Designing an antibody Fv against TonB

A glutamine on a helix of the target, the energy transducer TonB from Allochromatium, faces CDR-H3 of the starting antibody Fv. The light chain covers more of that helix and a neighbouring stretch of loop and strand. All structures and binding effects here are computed, and none is measured.

Target: MTALQRAIARHQHYPAGARRHGQTGVATLAFVIESDGRLSQIRLAQSSGHASLDQAALQALARLGRFDPIPKSIGRSRWSLRIPIRFDLK

Starting design: VH: QVQLVQSGAEVKKPGSSVKVSCKASGGSFSDYVFSWVRQAPGQGLEWMGGIDPEDGETNYAQKFQGRVTITADESTSTAYMELSSLRSEDTAVYYCARYPKDYSPFQFWGQGTLVTVSS VL: DIVMTQSPDSLAVSLGERATINCKSSQSLLNKEDKLNYVAWYQQKPGQPPKLLIYWGKVLQSGVPDRFSGSGSGTDFTLTISSLQAEDVAVYYCQQHLKKRRTFGQGTKVEIK

Structure prediction before any mutation:
């Protein structure tokens, strides 16, 4: 989880308009890591309350596009995950 | 909840104009861009143009340049599309759509307004 | 303007089977800065406005079942319904949202075989 959170954070950008208007919140994203590491079924699971923040979160995950392949020893072909993306101004 | 409520169906004669309204609720009106899309009976979707209410910037499809005027009124949270010099081929359902700024997909749609042009 | 061409024009698929719709753009929809493909997919049922399904080629709109997926890149894109349900009978449209002047494909009608 920590490595995935860092990978997503590299693609996360605070929308300038949202920053200017003091908008904050947490967008929860849902997705699947396929056995080869591709990210699929990317969607918003819970809104941050602000469309611009929700879109920025989805863009970060979609731009990441893939993560580490699932090791065969785990015995999973797919891994469904939910991850919170926080937008704070402090 | 986001809602886009359009004005009612209209019957028009060739050569006249029609103005369709699209009243938005939910969220700040000027945080969103509005587009108009039409669909003739049995046909596909055709983008006509759009407006950013924050600065009044409009963009029109080339086919409608000179005949379509898109406006917005922040005080009433309403976008408008006026199409002039109507012809029978302008008979269509006219949809408004709302989306966050620039290059976003059309997330929210109005119910559609049937405009019938006949003599 | 960017031309969007869908194939096939109509498609009949048995319940529970895979439906595949293709969309080709006249120029690349890849935004070089964010490396996302700016293609969206809409579903429209008779008498209803279109409903957004997918954007940026692969992101699902809220409330869309996970049997819908988008793939492809550059100029070639695909909408897949992995297991067709009765409520999926509709016309499907692709759209480029790379430019302010949006353009739609001509539509693909999906029916039950």
């Amino acid at each position: 989880m920590t490595a995935l959170q860092r990978a997503i954070a590299r693609h996360q950008h605070y929308p300038a308009g949202a920053r200017r208007h003091g908008q904050t919140g947490v967008a929860t994203l849902a997705f699947v890591i396929e056995s080869d590491g591709r990210l699929s079924q990317i969607r918003l699971a819970q809104s941050s309350g602000h469309a611009s923040l929700d879109q920025a979160a989805l863009q970060a995950l979609a731009r990441l596009g893939r993560f580490d392949p699932i090791p065969k020893s785990i015995g999973r072909s797919r891994w469904s995950l939910r991850i919170p993306i926080r937008f704070d101004l402090k | 909840q986001v809602q886009l409520v359009q004005s009612g169906a209209e019957v028009k004669k060739p050569g006249s104009s029609v103005k369709v309204s699209c009243k938005a609720s939910g969220g700040s009106f000027s945080d969103y861009v509005f587009s108009w899309v039409r669909q003739a009976p049995g046909q596909g979707l055709e983008w006509m143009g759009g407006i950013d209410p924050e600065d009044g910037e409009t963009n029109y499809a080339q086919k409608f340049q000179g005949r379509v005027t898109i406006t917005a009124d922040e005080s009433t949270s309403t976008a408008y599309m006026e199409l002039s010099s109507l012809r029978s081929e302008d008979t269509a359902v006219y949809y408004c759509a709302r989306y966050p700024k620039d290059y976003s997909p059309f997330q929210f749609w109005g119910q559609g307004t049937l405009v019938t042009v006949s003599s | 303007d960017i031309v969007m061409t869908q194939s096939p024009d109509s498609l009949a698929v048995s319940l529970g089977e895979r439906a595949t719709i293709n969309c080709k753009s006249s120029q690349s929809l890849l935004n070089k800065e964010d490396k996302l493909n700016y293609v969206a997919w809409y579903q429209q049922k008779p008498g209803q406005p279109p409903k957004l399904l997918i954007y940026w080629g692969k992101v699902l709109q809220s409330g869309v079942p996970d049997r819908f997926s988008g793939s492809g890149s550059g100029t070639d894109f695909t909408l897949t319904i992995s297991s067709l349900q009765a409520e999926d009978v509709a016309v499907y449209y692709c759209q480029q949202h790379l430019k302010k002047r949006r353009t739609f494909g001509q539509g693909t009608k999906v029916e039950i075989k």

The prefixes H: and L: mark the antibody's heavy and light chains. Residues without a prefix, such as that glutamine, Q55, belong to the target. Numbering is sequential along each chain. Each variant is compared with the working design, the best so far.

1. Problem: What does L:W56R do in CDR-L2? Solution: The variant is predicted to bind far worse. The tryptophan rests against L58 and Q59, whereas the arginine variant cannot be placed reliably on the target. A flexible, charged chain is probably a poor substitute for a broad ring beside leucine.

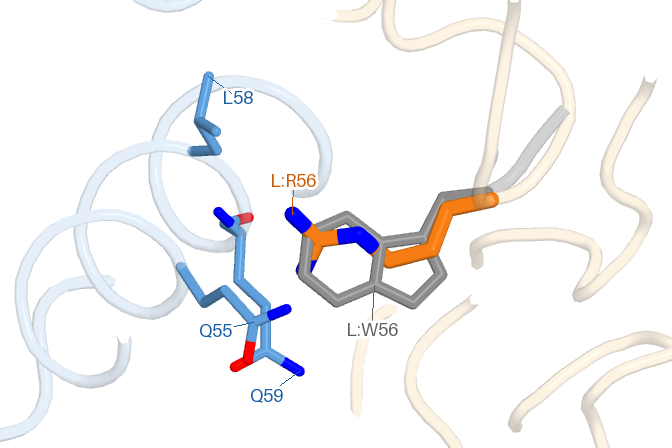
L:W56R is overlaid on the earlier design's pose near Q55, L58 and Q59, with the old side chain gray, the new one orange and target residues blue. The close-ups each come from a single predicted structure, whose polar contacts are dashed; the description keeps to bonds found in a majority of the models.

2. Problem: How does L:L36W fare in CDR-L1? Solution: Predicted binding is about the same, so leucine stays. Leucine touches A62 and R63, and tryptophan only A62. Changes elsewhere may cancel out: L:Y55 reaches L58, for example, while L:D34 loses its hydrogen bond to Q59.

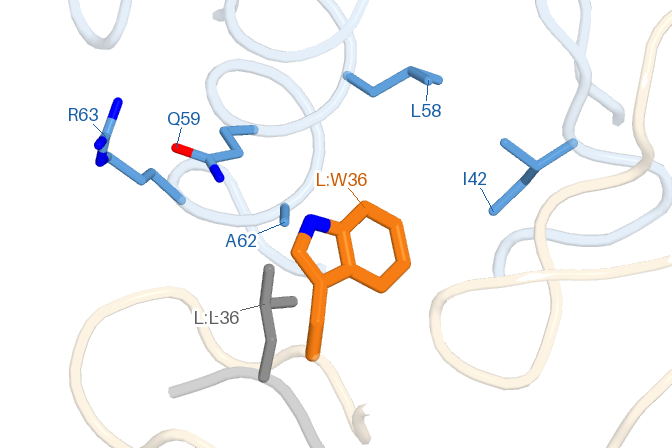
L:L36W is shown with Q59, A62 and R63.

3. Problem: What follows from L:K58Y in CDR-L2? Solution: This variant is predicted to bind far better and becomes the working design. Like lysine, tyrosine lies against A62 and hydrogen bonds to its backbone, but it also reaches I42. Nearby, L:Y55 gains a hydrogen bond to Q55. Covering more nonpolar surface while keeping the backbone bond probably explains the gain.

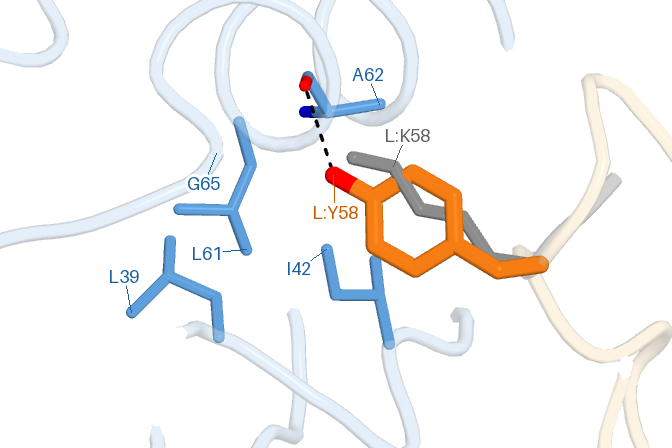
L:K58Y is shown with I42, L61 and A62.

4. Problem: Does lengthening a CDR-L1 acid with L:D34E matter? Solution: The variant is predicted to bind worse. Aspartate hydrogen bonds to Q59 and touches R63. Glutamate gives up Q59 for a salt bridge and a backbone hydrogen bond with R63, which apparently do not repay the loss.

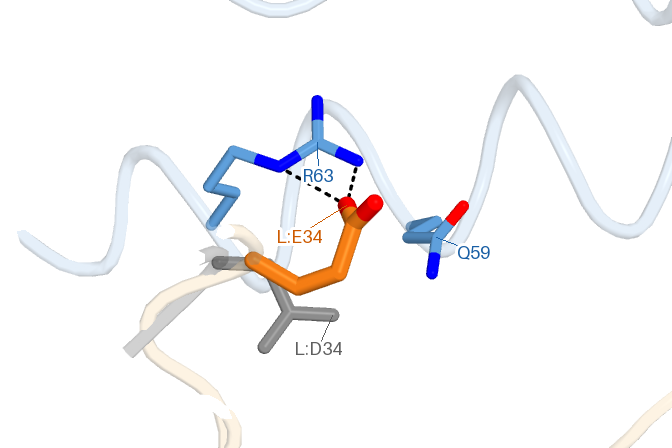
L:D34E appears beside Q59 and R63.

5. Problem: What is the effect of L:L60E in CDR-L2? Solution: Far worse binding is predicted. The main-chain hydrogen bond with I42 survives, but packing shifts from R43 to Q41. Leucine may suit the hydrocarbon stem of R43, and glutamate forms no salt bridge with it despite the opposite charge.

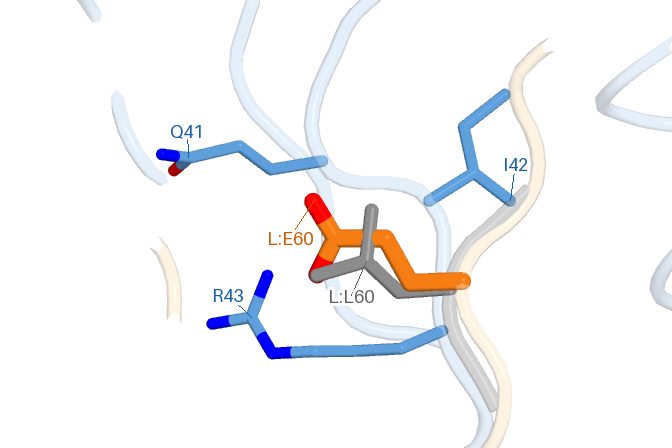
L:L60E is drawn with Q41, I42 and R43.

6. Problem: What happens with the framework mutation L:Y55G? Solution: The variant is predicted to bind far worse. Tyrosine leans on Q55 and hydrogen bonds to it, while glycine makes no lasting contact. L:W56 also loses L58 and L:D34 its bond to Q59, suggesting that the ring supports the surrounding interface. New contacts from H:D31 evidently do not compensate.

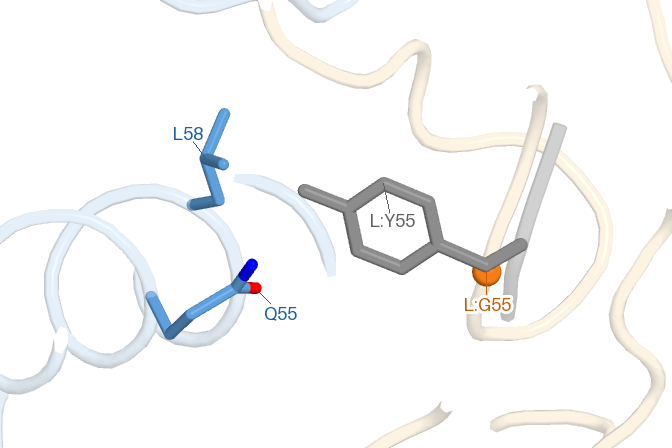
L:Y55G is shown with Q55 and L58.

7. Problem: How does H:P105E in CDR-H3 compare? Solution: It is predicted to bind worse. Proline has no persistent target contact, whereas glutamate hydrogen bonds to Q55, and H:Y103 settles onto the helix. Losses elsewhere, including the backbone bond between L:V64 and R43, may outweigh these gains, or proline may help shape the loop.

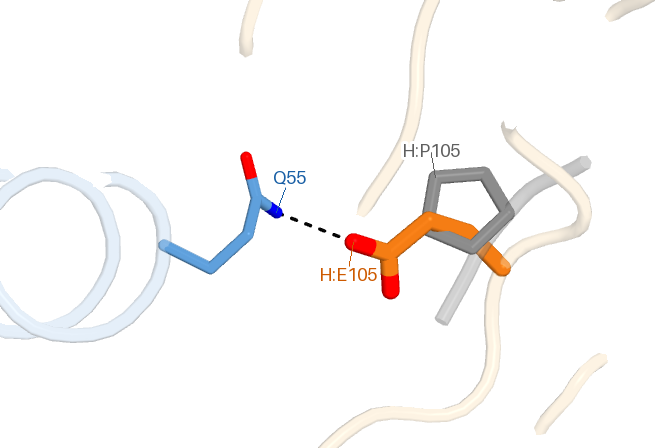
H:P105E appears beside Q55.

8. Problem: What does L:Y58M do in CDR-L2? Solution: With methionine, the antibody is predicted to bind far worse. Contact with I42 and A62 remains, but the hydrogen bond to the A62 backbone disappears. Methionine has no side-chain donor, and nonpolar contact alone seems insufficient here.

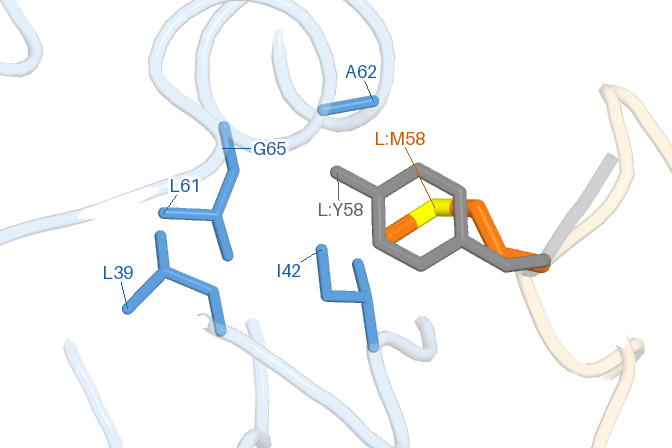
L:Y58M is drawn with I42, L61 and A62.

9. Problem: What comes of H:P100L in CDR-H3? Solution: The variant is predicted to bind better, and the mutation is carried forward. Leucine touches A51 and Q55, as proline does. Q55 gains a hydrogen bond from H:S104 and contact with L:W56, but loses its bond to L:Y55. Leucine may fit the helix more snugly, though these exchanges do not settle the cause.

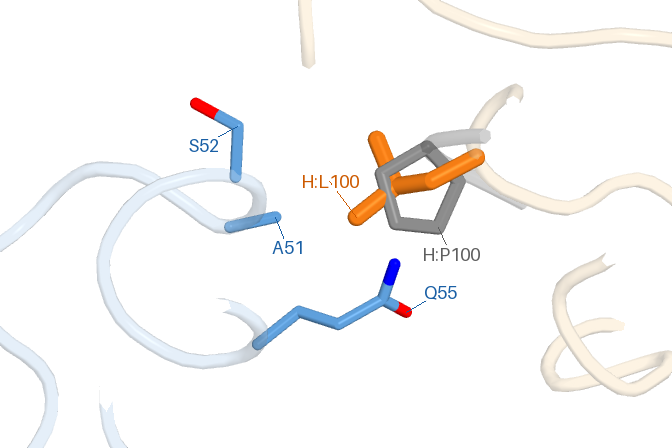
H:P100L is shown with A51, S52 and Q55.

10. Problem: Does removing a CDR-H1 charge with H:D31Q matter? Solution: Predicted binding is essentially unchanged, and aspartate stays. Both side chains only graze H21 and Q23, with glutamine also brushing S52. The position seems too peripheral for this swap to count.

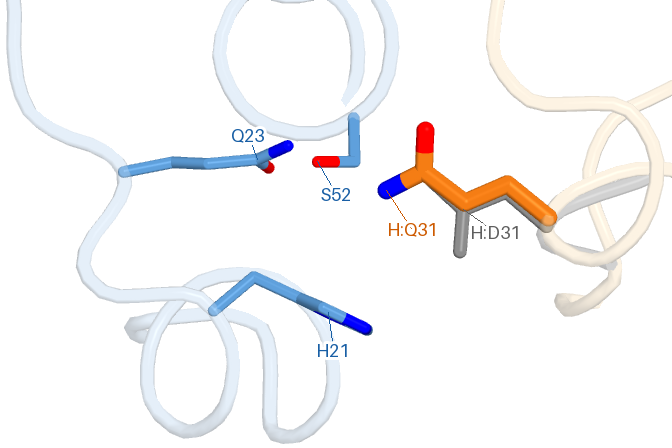
H:D31Q appears with H21, Q23 and S52.

11. Problem: How does L:Y58W fare in CDR-L2? Solution: It is predicted to bind far worse. Tryptophan keeps I42 and A62 and adds L39, yet loses the hydrogen bond to the A62 backbone. Together with lysine and methionine, this suggests that the position needs both that bond and contact with I42.

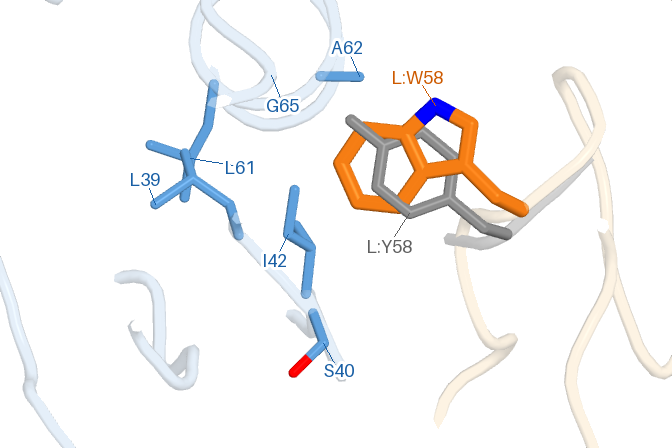
L:Y58W is drawn with L39, I42 and A62.

12. Problem: What does the charge reversal H:K101D do in CDR-H3? Solution: The variant is predicted to bind about as well, so lysine remains. Lysine only skims Q55, while aspartate hydrogen bonds to it. However, L:Y38 loses its bond to Q59, possibly offsetting the gain.

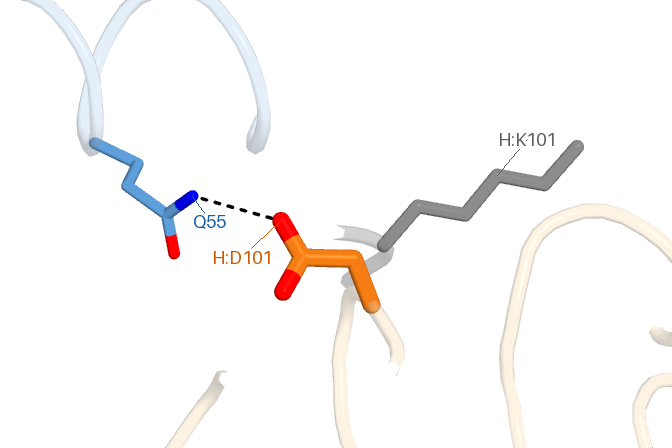
H:K101D is shown beside Q55.

13. Problem: What is the effect of H:S104H in CDR-H3? Solution: Better binding is predicted, and histidine joins the working design. Serine hydrogen bonds to Q55, whereas histidine rests against it. L:Y55 now both touches Q55 and hydrogen bonds to it, so the benefit may come from seating the glutamine against these rings.

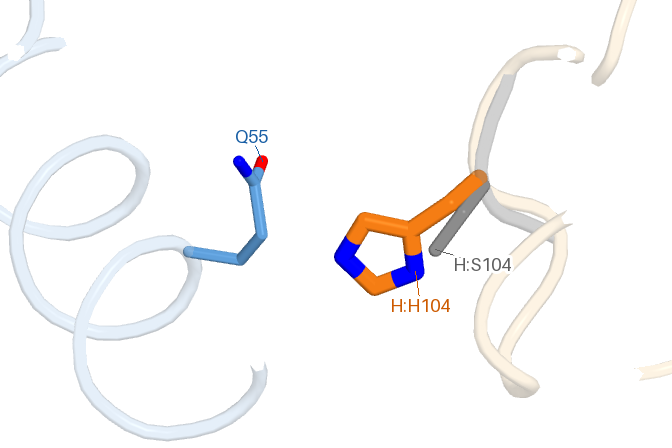
H:S104H appears with Q55.

14. Problem: What follows from H:L100Y in CDR-H3? Solution: This variant is predicted to bind worse. Tyrosine keeps A51 but touches S52 instead of Q55, and L:Y55 also stops packing against Q55. The larger ring probably disturbs the fit around the glutamine.

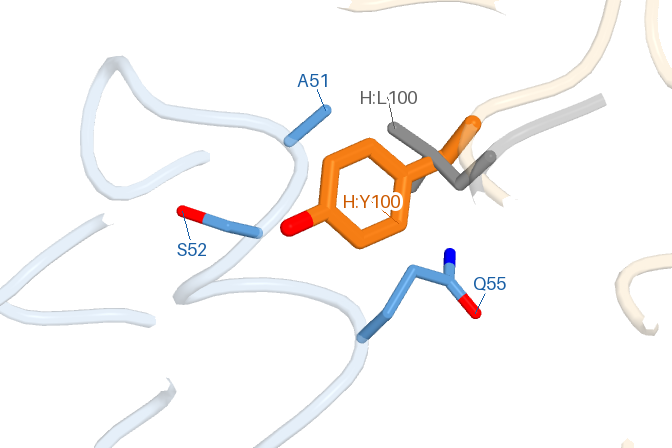
H:L100Y is drawn with A51, S52 and Q55.

15. Problem: How does L:W56N in CDR-L2 compare? Solution: With asparagine, the antibody is predicted to bind far worse. Tryptophan covers L58 and Q59, while asparagine hardly reaches Q59, and the hydrogen bonds to Q59 from L:D34 and L:Y38 vanish. As with arginine, the likely cause is the loss of a broad nonpolar face.

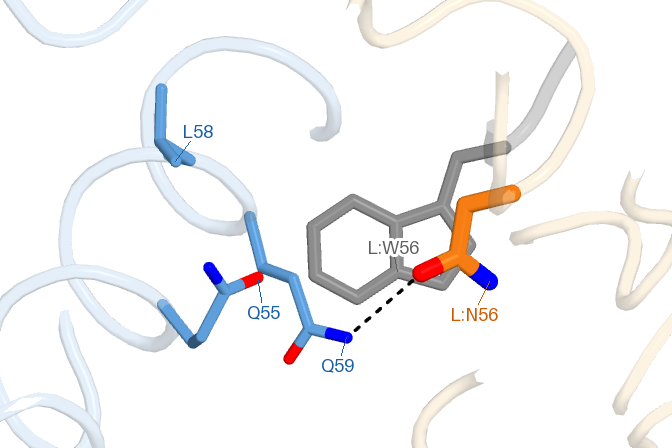
L:W56N is shown with Q55, L58 and Q59.

The best design carries L:K58Y, H:P100L and H:S104H. It is predicted to bind far better than the starting design, and its interface is modelled with confidence.

Final design: VH: QVQLVQSGAEVKKPGSSVKVSCKASGGSFSDYVFSWVRQAPGQGLEWMGGIDPEDGETNYAQKFQGRVTITADESTSTAYMELSSLRSEDTAVYYCARYLKDYHPFQFWGQGTLVTVSS VL: DIVMTQSPDSLAVSLGERATINCKSSQSLLNKEDKLNYVAWYQQKPGQPPKLLIYWGYVLQSGVPDRFSGSGSGTDFTLTISSLQAEDVAVYYCQQHLKKRRTFGQGTKVEIK

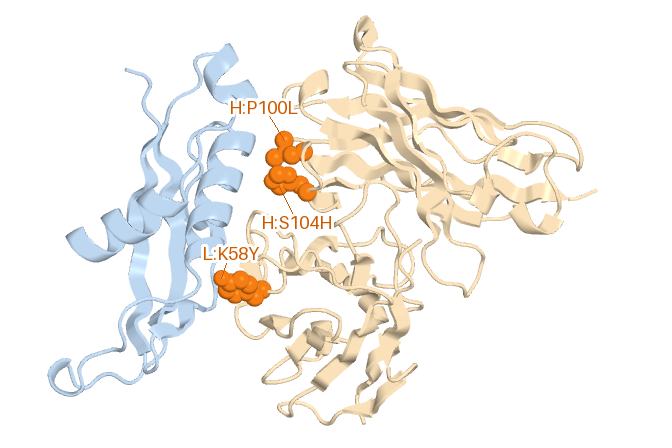
The final complex shows the target in pale blue and the binder in pale orange, with side chains that differ from the start as orange spheres.

The predictions favor a binder anchored by CDR-L2. L:W56 supplies a large aromatic face over L58 and Q59, and L:Y58 combines a ring against I42 and A62 with a hydrogen bond to the A62 backbone. L:L60 pairs with the I42 backbone and lays a nonpolar side chain along R43. Around Q55, they favor aliphatic H:L100 and the rings of H:H104 and L:Y55, while Q59 takes hydrogen bonds from L:Y38 and the short acid L:D34.

They weigh against stripping the rings from L:Y55 or L:W56, trading the hydrogen bond of L:Y58 for bulk, enlarging H:L100 to tyrosine, and putting glutamate in place of L:D34, L:L60 or H:P105. A new hydrogen bond or salt bridge brings no predicted gain here when it costs contacts that matter as much.